Interviewer: What is the target?

Designer: A glutaredoxin from an unclassified Mesorhizobium, possibly one domain of a longer protein. Glutaredoxins are small redox enzymes that typically use a cysteine-containing motif.

Target sequence: MRKIEIYGRQGCTPCANAKKFCAEHGFNFVYRDVIEDPQARAEMLARNPKATTVPQIFIGDTLVGGYAELSGRPLNELQQMIGE

Interviewer: Which part of it is the site?

Designer: The face formed by the helical stretch Pro38 to Ala46, with the loops around Arg9 to Cys12, Val34 to Glu36 and Pro49 to Val54. It mixes greasy patches with charged residues: Arg9 and Arg41 are positive, Glu36 and Glu43 negative.

Interviewer: And the binder?

Designer: A nanobody, a single antibody domain that usually binds through three loops, CDR1 to CDR3. Residues are numbered straight along the chain, not by an antibody scheme.

Starting sequence: QVQLVESGGGLVQAGGSLRLSCAASGRTLSNDFVGWFRQAPGKEREFVAAIVFSSGSTYYADSVKGRFTISRDNAKNTVYLQMNSLKPEDTAVYYCAADVRNSDSYDPYSLFDYWGQGTQVTVSS

In silico complex, binder last:
Amino acid sequence: MRKIEIYGRQGCTPCANAKKFCAEHGFNFVYRDVIEDPQARAEMLARNPKATTVPQIFIGDTLVGGYAELSGRPLNELQQMIGE
Amino acid sequence: QVQLVESGGGLVQAGGSLRLSCAASGRTLSNDFVGWFRQAPGKEREFVAAIVFSSGSTYYADSVKGRFTISRDNAKNTVYLQMNSLKPEDTAVYYCAADVRNSDSYDPYSLFDYWGQGTQVTVSS
Repeated sequence: MRKIEIYGRQGCTPCANAKKFCAEHGFNFVYRDVIEDPQARAEMLARNPKATTVPQIFIGDTLVGGYAELSGRPLNELQQMIGE
Repeated sequence: QVQLVESGGGLVQAGGSLRLSCAASGRTLSNDFVGWFRQAPGKEREFVAAIVFSSGSTYYADSVKGRFTISRDNAKNTVYLQMNSLKPEDTAVYYCAADVRNSDSYDPYSLFDYWGQGTQVTVSS
């Protein structure tokens, strides 16, 4: 139901790791490049006004955090946040 | 290689207005994303507003929508923040920041490569 949204940029290792983590666990995700898409960057900052780094990862309207926060959550908790 | 200098801060009564300026030097801003952030004492720095310098597209944090307006002047290589209907909670040091595409930065995590030194805004009740 809810999707994982990853805001990131090229050359960002934790951003790549977040995509790999989602792919390896079969989680559907949308990746937004905040350098190539200024609207995506602005939306990310509006959703998390304290963000100064990437990645910024959301499930629905809930801020998860960066890669460490995503990969550190139990998989059943992530599945519950997605609504599967 | 890019230097950002903020100005226009000061003391103002609640309900008043201030206009901040962020002058960029070192290179002409073009496709760059320029933003304003603020930090109150003892709090984390937070996003206020941003503009894409080339297109003029603007973005605001919810807390300032309708009160603050960001704009730019391409000829002066400058970004402005017009702050109206100021509240005591707007009291903070305001920083200008830029993400300059094709920067020499080797920190791919950072959203902004260059930061100004800040200008103090104090809103008295």

Interviewer: How far can these answers be trusted?

Designer: Every structure and every verdict here is a model's computed opinion of the interface, not a laboratory measurement. The starting design is the first "current lead", and the model can't place it on the target with confidence.

Interviewer: Is the Phe33→Ser + Pro108→Ser variant worth pursuing for binding?

Designer: No, it is predicted to bind worse, so the starting design stays the current lead. Phe33 is in CDR1 and Pro108 in CDR3. Neither design has a trustworthy pose, so contacts can't explain the drop. Both mutations do swap a nonpolar side chain for a small polar one.

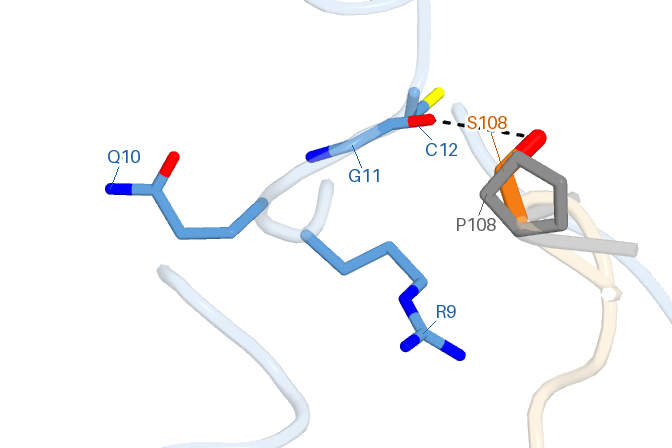
Pro108→Ser in close-up, with the old side chain gray, the new one orange, and target residues Arg9, Gln10, Gly11 and Cys12 blue. Here and below, any dashes link polar atoms that lie close in one sampled model; the text follows the consensus of the predictions, so the two can differ.

Interviewer: If Val52→Met + Asp99→Trp + Ser110→Trp were the only difference from the current lead, would binding remain the same?

Designer: No, it would be expected to decrease, and the lead is unchanged. Position 52 is in CDR2; 99 and 110 are in CDR3. Again there is no reliable pose on either side, so the contacts are silent. Two large tryptophans may simply be hard to fit.

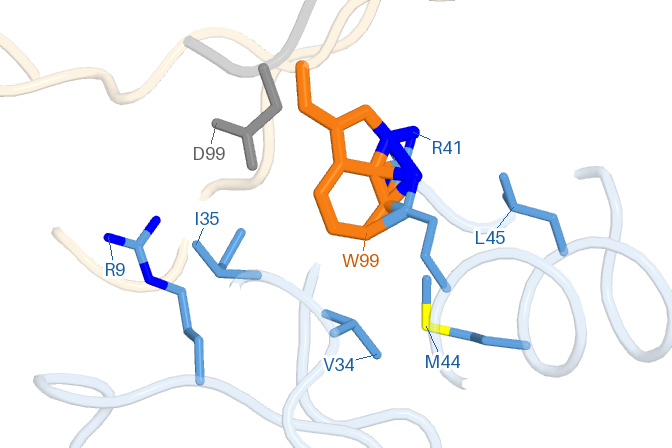
Asp99→Trp in close-up, with target residues Arg9, Val34, Ile35, Arg41, Met44 and Leu45.

Interviewer: Could Asp99→Pro + Ser103→Tyr, both in CDR3, cost the binder some of its grip on the target?

Designer: No, the predicted grip tightens greatly, and this mutant becomes the current lead. The model now settles on a pose: Pro99 rests against the target's Arg41, while Tyr103 lightly brushes Arg9 and Gln10. Losing an acidic side chain in favour of a compact nonpolar one may help, but the two mutations can't be separated.

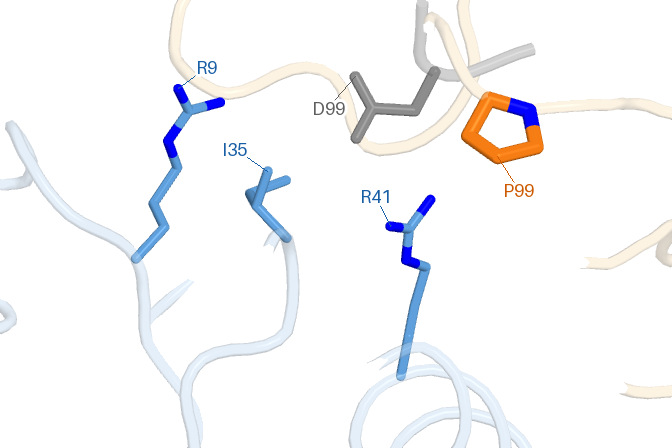
Asp99→Pro in close-up, with target residues Arg9, Ile35 and Arg41.

Interviewer: What's the likely effect of Tyr59→Met + Ser110→Phe?

Designer: Likely a large loss in binding, by prediction; the lead stands. In the lead, CDR2's Tyr59 lies against the target's Ala42 and Glu43, and CDR3's Ser110 just grazes Arg9. With both mutations the pose becomes unreliable. Methionine lacks tyrosine's ring and hydroxyl, which may matter beside this partly polar surface.

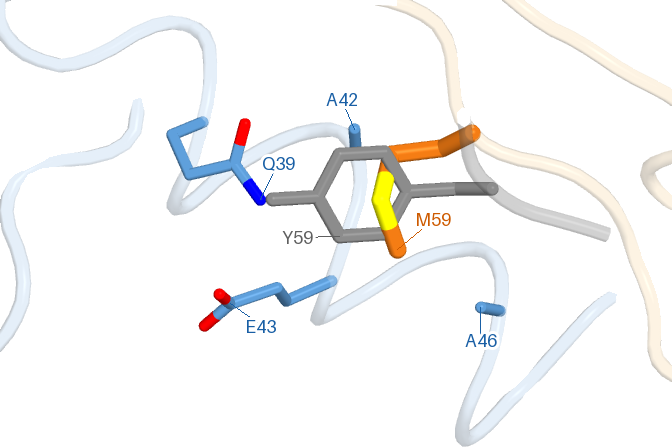
Tyr59→Met in close-up, with target residues Gln39, Ala42, Glu43 and Ala46.

Interviewer: Does Val52→Asp + Tyr59→His + Tyr109→Ile + Leu111→Glu compromise binding relative to the current lead?

Designer: Yes, severely, according to the model, so the lead is kept. Before, Val52 sits on the target's Pro38 and Gln39, Tyr59 on Ala42 and Glu43, and Tyr109 on Cys12. Leu111 touches Met44 and hydrogen-bonds to Arg41 through its own backbone. None of this survives with confidence. Acidic side chains at 52 and 111 probably suit those nonpolar contacts poorly.

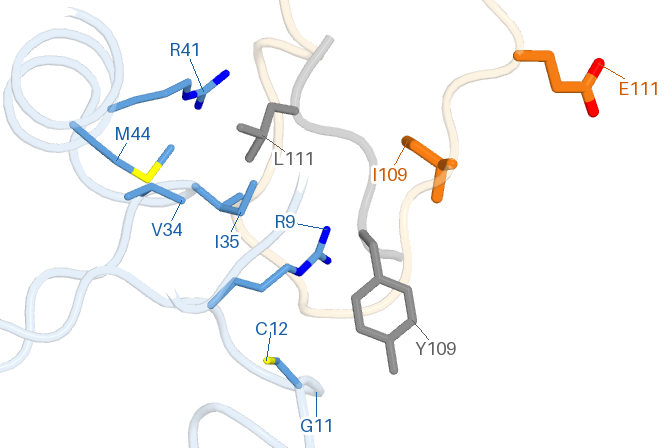
Tyr109→Ile and Leu111→Glu, laid onto the earlier design's pose, with target residues Arg9, Gly11, Cys12, Val34, Ile35, Arg41 and Met44.

Interviewer: Is Tyr103→Ser + Tyr109→Ala a favourable change for binding the target?

Designer: No, it is predicted to be strongly unfavourable, and the lead remains. Tyr103 offers only a light touch on Arg9 and Gln10, while Tyr109 packs against Cys12. Both mutations strip away an aromatic ring, leaving less surface to cover the target, a plausible reason for the lost pose. Which one matters more is unknown.

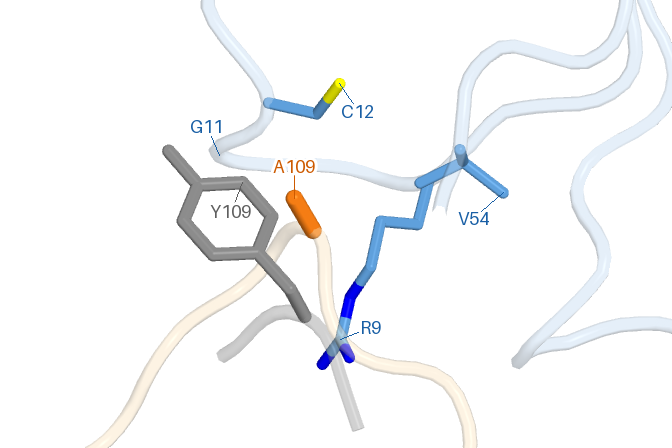
Tyr109→Ala in close-up, with target residues Arg9, Gly11, Cys12 and Val54.

Interviewer: Is the Phe33→Leu + Pro99→Gln + Pro108→Asp + Phe112→Met variant worth pursuing for binding?

Designer: No, the model expects it to bind far worse; the lead holds. Three of the original residues, Phe33, Pro99 and Phe112, gather around the target's Arg41, with Phe112 also reaching Leu45. Pro108 hydrogen-bonds to Arg9 through its backbone. All those contacts become uncertain. Losing two aromatic rings beside an arginine may contribute.

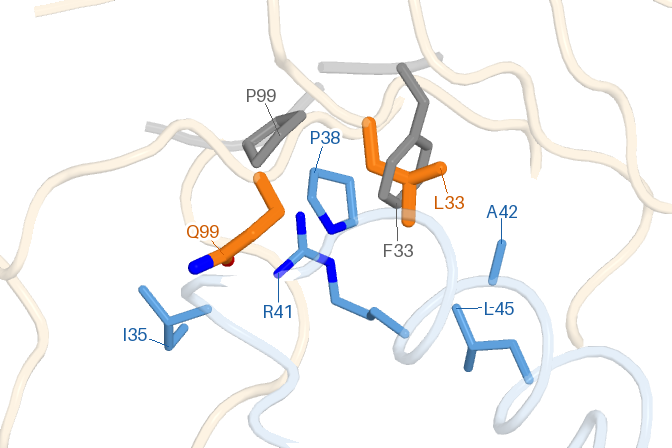
Phe33→Leu and Pro99→Gln in close-up, with target residues Ile35, Pro38, Arg41, Ala42 and Leu45.

Interviewer: If Tyr59→Glu + Tyr103→Ile + Pro108→Arg were the only difference from the current lead, would binding remain the same?

Designer: No, a large decrease is predicted, and the lead stays put. Tyr59's place beside Ala42 and Glu43, Tyr103's faint touch on Arg9 and Gln10, and Pro108's backbone bond to Arg9 all become unreliable. The charges look awkward: Glu59 would sit near the target's Glu43, and Arg108 near its Arg9.

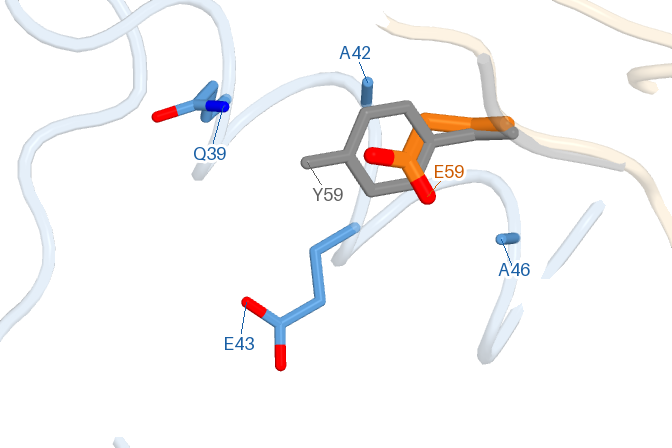
Tyr59→Glu, laid onto the earlier design's pose, with target residues Gln39, Ala42, Glu43 and Ala46.

Interviewer: Could Ser110→Lys + Phe112→Lys + Asp113→Tyr, all in CDR3, cost the binder some of its grip?

Designer: No, the grip is predicted to tighten greatly, giving a new current lead. Phe112's packing on Arg41 and Leu45 disappears, but Lys112 hydrogen-bonds to Arg41 through its backbone, and Tyr113 now packs on Arg41, where Asp113 made no steady contact. Lys110 skims Thr52 and Thr53 instead of Arg9. Nearby, Tyr103 gains Ile35, while Leu111 trades its backbone bond to Arg41 for packing on Arg41 and Ala51. Tyrosine's aromatic ring suits an arginine, though the credit is shared.

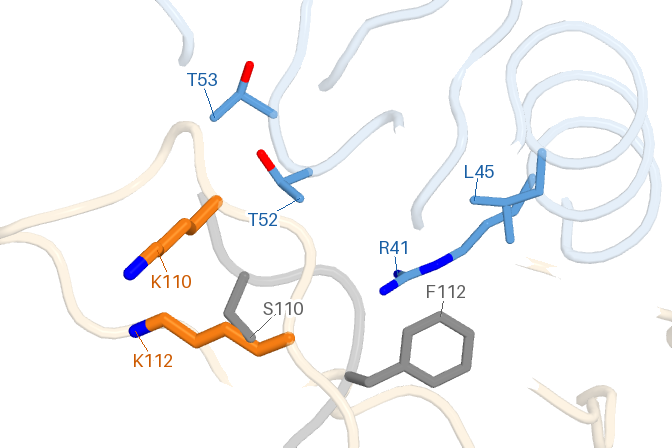
Ser110→Lys and Phe112→Lys in close-up, with target residues Arg41, Leu45, Thr52 and Thr53.

Interviewer: What's the likely effect of Tyr109→His + Lys110→Tyr + Leu111→Ile + Lys112→Tyr?

Designer: Likely a large loss in binding, by prediction, so the lead is retained. Yet many contacts persist. His109 leaves Cys12 and Pro14 for Thr53, keeping the backbone pairing with Val54 and adding a side-chain bond to it. Tyr110 packs on Thr53. Ile111 loses Arg41, and Tyr112 loses the backbone bond to Arg41. Weaker hold on Arg41 may contribute, but the contacts don't fully explain so large a drop.

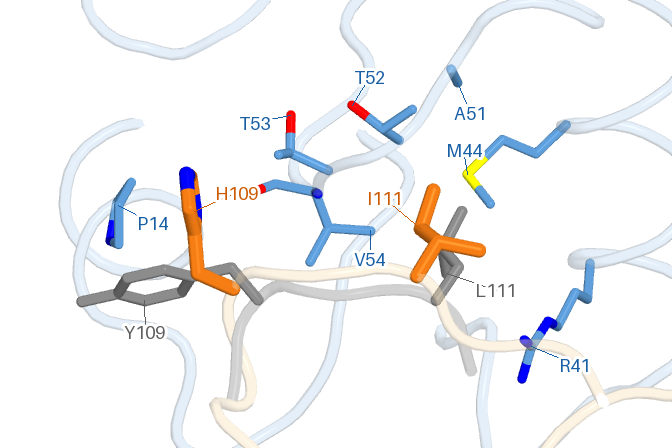
Tyr109→His and Leu111→Ile in close-up, with target residues Pro14, Arg41, Met44, Ala51, Thr52, Thr53 and Val54.

Interviewer: Does Val52→Thr + Tyr59→Glu + Tyr103→Val compromise binding relative to the current lead?

Designer: Yes, badly, in the model's view; the lead is unchanged. Thr52 exchanges its packing on Pro38 for a hydrogen bond to Gln39. Glu59 keeps a bond to Gln39 but loses Ala42, and Val103 gives up Arg9 and Ile35. The likeliest culprit is repulsion, since Glu59 lies close to the target's Glu43, though the other two mutations may share the blame.

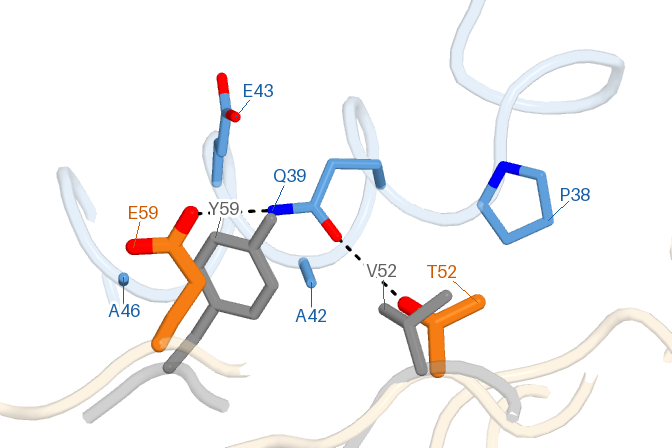
Val52→Thr and Tyr59→Glu in close-up, with target residues Pro38, Gln39, Ala42, Glu43 and Ala46.

Interviewer: Is Tyr59→Gly + Lys110→Gly + Leu111→Lys + Tyr113→Phe a favourable change?

Designer: No, it is predicted to be highly unfavourable, and the lead stays. Tyr59 had bonded to Gln39 and packed on Ala42 and Glu43. Leu111 had filled a spot among Arg41, Met44, Ala51, Thr52 and Thr53, and Tyr113 had covered Arg41. No dependable pose remains. Gly59 has no side chain to make contacts, and Lys111 brings a positive charge towards Arg41, so both are suspects.

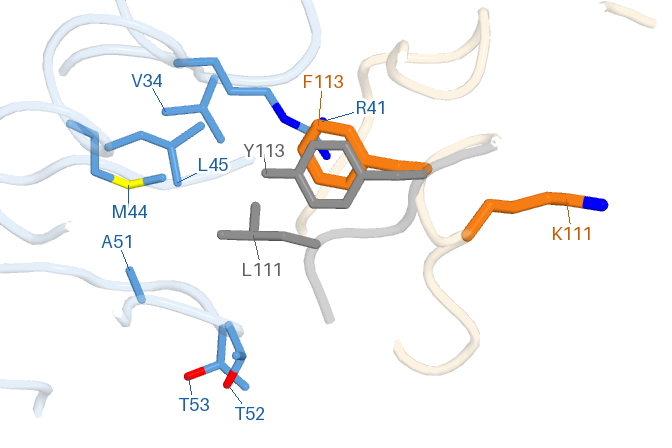
Leu111→Lys and Tyr113→Phe, laid onto the earlier design's pose, with target residues Val34, Arg41, Met44, Leu45, Ala51, Thr52 and Thr53.

Interviewer: Is the Asp32→Ser + Val52→Ile variant worth pursuing for binding?

Designer: Not for binding; it is predicted to be about the same, and neither mutation is carried forward. Ser32, in CDR1, grazes Pro38 just as Asp32 did. Ile52 still packs on Pro38 and adds Gln39. Both are nonpolar, branched side chains, which probably explains why the swap is tolerated.

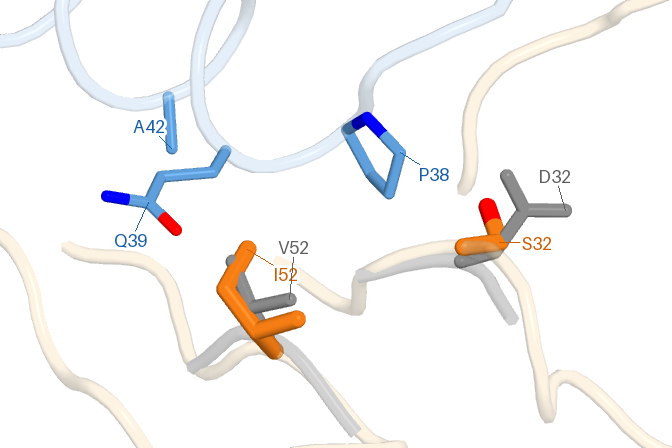
Asp32→Ser and Val52→Ile in close-up, with target residues Pro38, Gln39 and Ala42.

Interviewer: If Asn31→Asp + Val100→Lys + Asn102→Thr + Tyr109→Leu were the only difference from the current lead, would binding remain the same?

Designer: No, it would be expected to increase, and this mutant takes over as the current lead. Leu109 keeps tyrosine's packing on Cys12 and Pro14 and its backbone pairing with Val54, so a nonpolar side chain seems sufficient there. Lys100 gains a backbone bond to Arg41. Asp31 still only grazes Pro38, and Thr102 has no steady contact. The gain can't be pinned on one mutation.

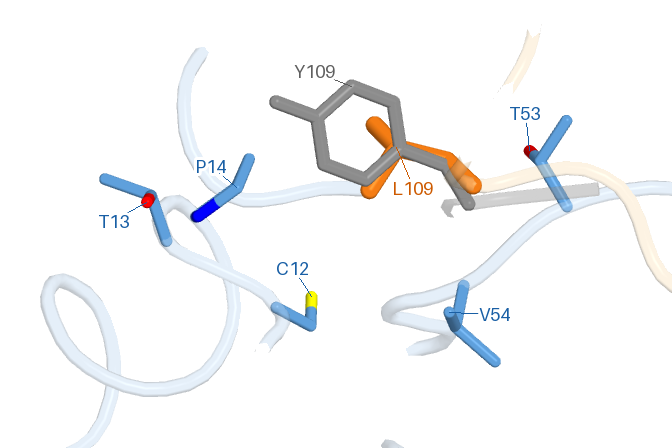
Tyr109→Leu in close-up, with target residues Cys12, Thr13, Pro14, Thr53 and Val54.

Interviewer: Could Phe33→Ile + Ser57→Asp + Tyr103→Met + Leu109→Pro cost the binder some of its grip?

Designer: Yes, the predicted grip loosens greatly, so the lead is kept. Phe33 had covered Pro38, Arg41, Ala42 and Leu45; Tyr103 had packed on Arg9; CDR2's Ser57 had grazed Gln39. Leu109 had held Cys12, Pro14 and Val54. The pose is no longer dependable. Proline's rigid backbone may disturb the pairing at 109, and isoleucine lacks Phe33's ring.

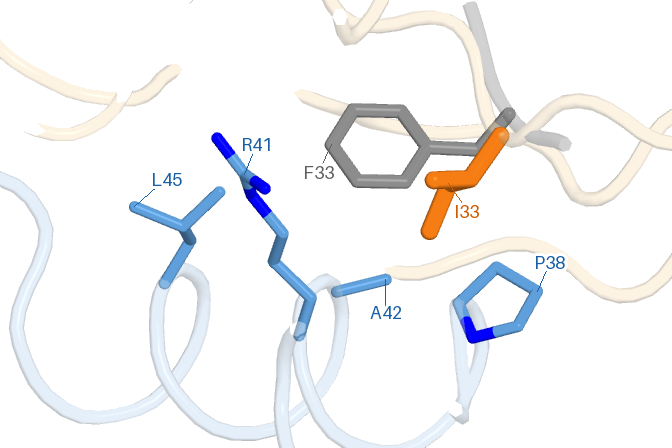
Phe33→Ile, laid onto the earlier design's pose, with target residues Pro38, Arg41, Ala42 and Leu45.

Interviewer: What's the likely effect of Tyr59→Phe + Pro99→Phe + Tyr103→Trp + Leu111→Phe?

Designer: Likely a large loss in binding, the model says, and the lead remains. All four new residues are aromatic, yet the confident pose vanishes. Phe59 lacks the hydroxyl needed for a side-chain bond to Gln39, and three of the swaps add bulk where Pro99 met Arg41, Tyr103 met Arg9 and Leu111 lay among Arg41, Thr52, Thr53 and Val54. Crowding is a reasonable guess.

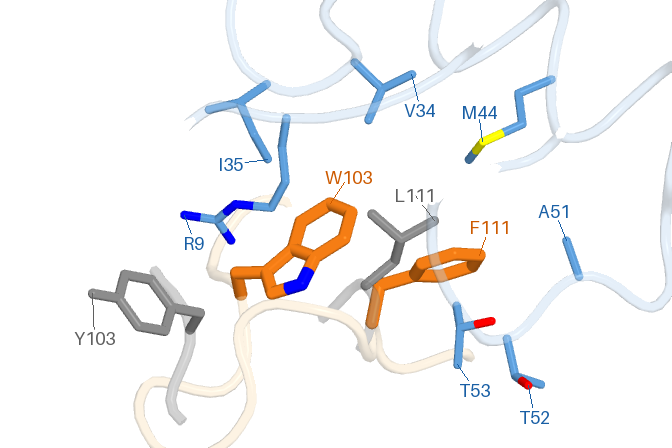
Tyr103→Trp and Leu111→Phe in close-up, with target residues Arg9, Val34, Ile35, Met44, Ala51, Thr52 and Thr53.

Interviewer: Does Val52→Pro + Tyr59→Trp + Pro99→Ile + Leu109→Ile compromise binding relative to the current lead?

Designer: Yes, heavily, by prediction; the lead is unchanged. The contacts of Val52 with Pro38, Tyr59 with Gln39, Ala42 and Glu43, Pro99 with Arg41, and Leu109 with Cys12, Pro14 and Val54 all become uncertain. The new side chains are mostly nonpolar too, so greasiness alone doesn't seem enough; shape probably matters.

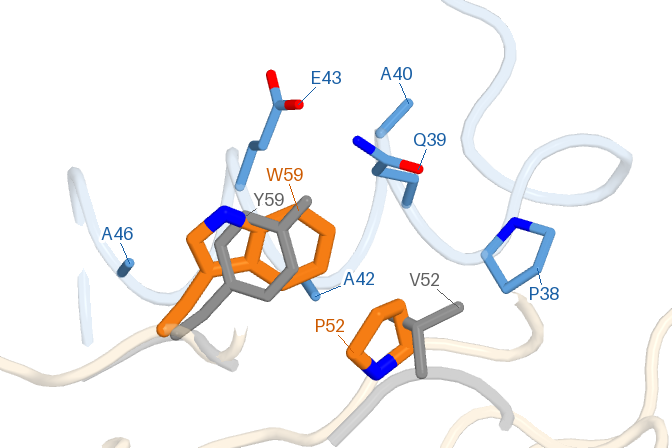
Val52→Pro and Tyr59→Trp, laid onto the earlier design's pose, with target residues Pro38, Gln39, Ala40, Ala42, Glu43 and Ala46.

Interviewer: Is Phe33→Tyr + Tyr103→Val + Pro108→Thr + Leu111→Ser a favourable change?

Designer: No, it is predicted to be very unfavourable, so the lead stands. Phe33's broad contact, Tyr103's packing on Arg9, Pro108's backbone bond to Arg9 and Leu111's packing all lose their reliable placement. Ser111 is small and polar where leucine filled a largely nonpolar role, a likely weakness, though four mutations came together.

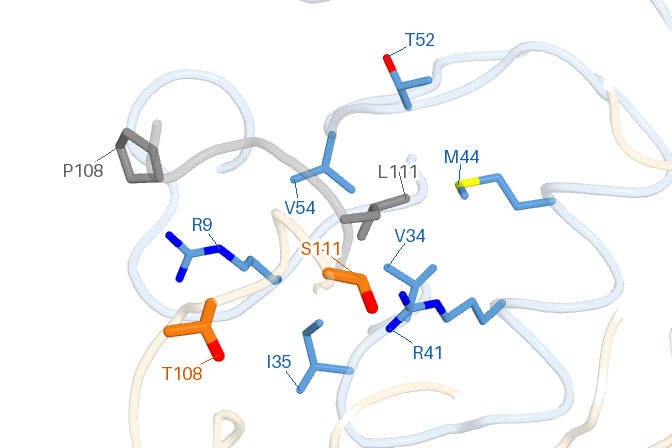
Pro108→Thr and Leu111→Ser, laid onto the earlier design's pose, with target residues Arg9, Val34, Ile35, Arg41, Met44, Thr52 and Val54.

Interviewer: Which design finishes best?

Designer: The mutant that brought in Asp31, Lys100, Thr102 and Leu109, built on the earlier Pro99, Tyr103, Lys110, Lys112 and Tyr113. It is predicted to be far better than the start, with a confident interface.

Final sequence: QVQLVESGGGLVQAGGSLRLSCAASGRTLSDDFVGWFRQAPGKEREFVAAIVFSSGSTYYADSVKGRFTISRDNAKNTVYLQMNSLKPEDTAVYYCAAPKRTYDSYDPLKLKYYWGQGTQVTVSS

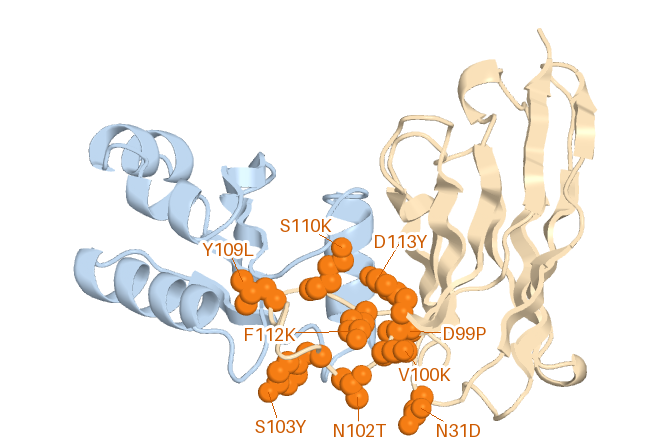
The whole final complex, with the target pale blue, the binder pale orange, and side chains that differ from the start as orange spheres.

Interviewer: What does this target want from a binder?

Designer: The predictions favor aromatic and nonpolar cover around the target's Arg41, with CDR3 running along the Thr52 to Val54 loop. Phe33, Pro99, Leu111 and Tyr113 all pack on Arg41. Keep Phe33: serine, leucine, isoleucine and tyrosine there all appear in losing mutants. Keep Pro99 and Leu111 too, since every replacement tried in the confident pose came with a large loss.

At 59, keep tyrosine, which combines a ring with a bond to Gln39; none of its replacements appears in a winning mutant. Avoid glutamate there especially, close to the target's Glu43. At 103, tyrosine is favored against Arg9. At 109, leucine works in place of tyrosine, whereas alanine, histidine, proline and isoleucine all accompany losses. At 52, valine or isoleucine suits Pro38. Pro108 is also best left alone.

Unmutated residues help as well: Arg101 pairs with the target's Glu36, and framework Phe47 packs on Leu45, Ala46 and Pro49.

Interviewer: How firm are those lessons?

Designer: Firmest as patterns, weaker for single residues. Every mutant combined several mutations, so no position's effect is isolated, and laboratory binding remains unknown.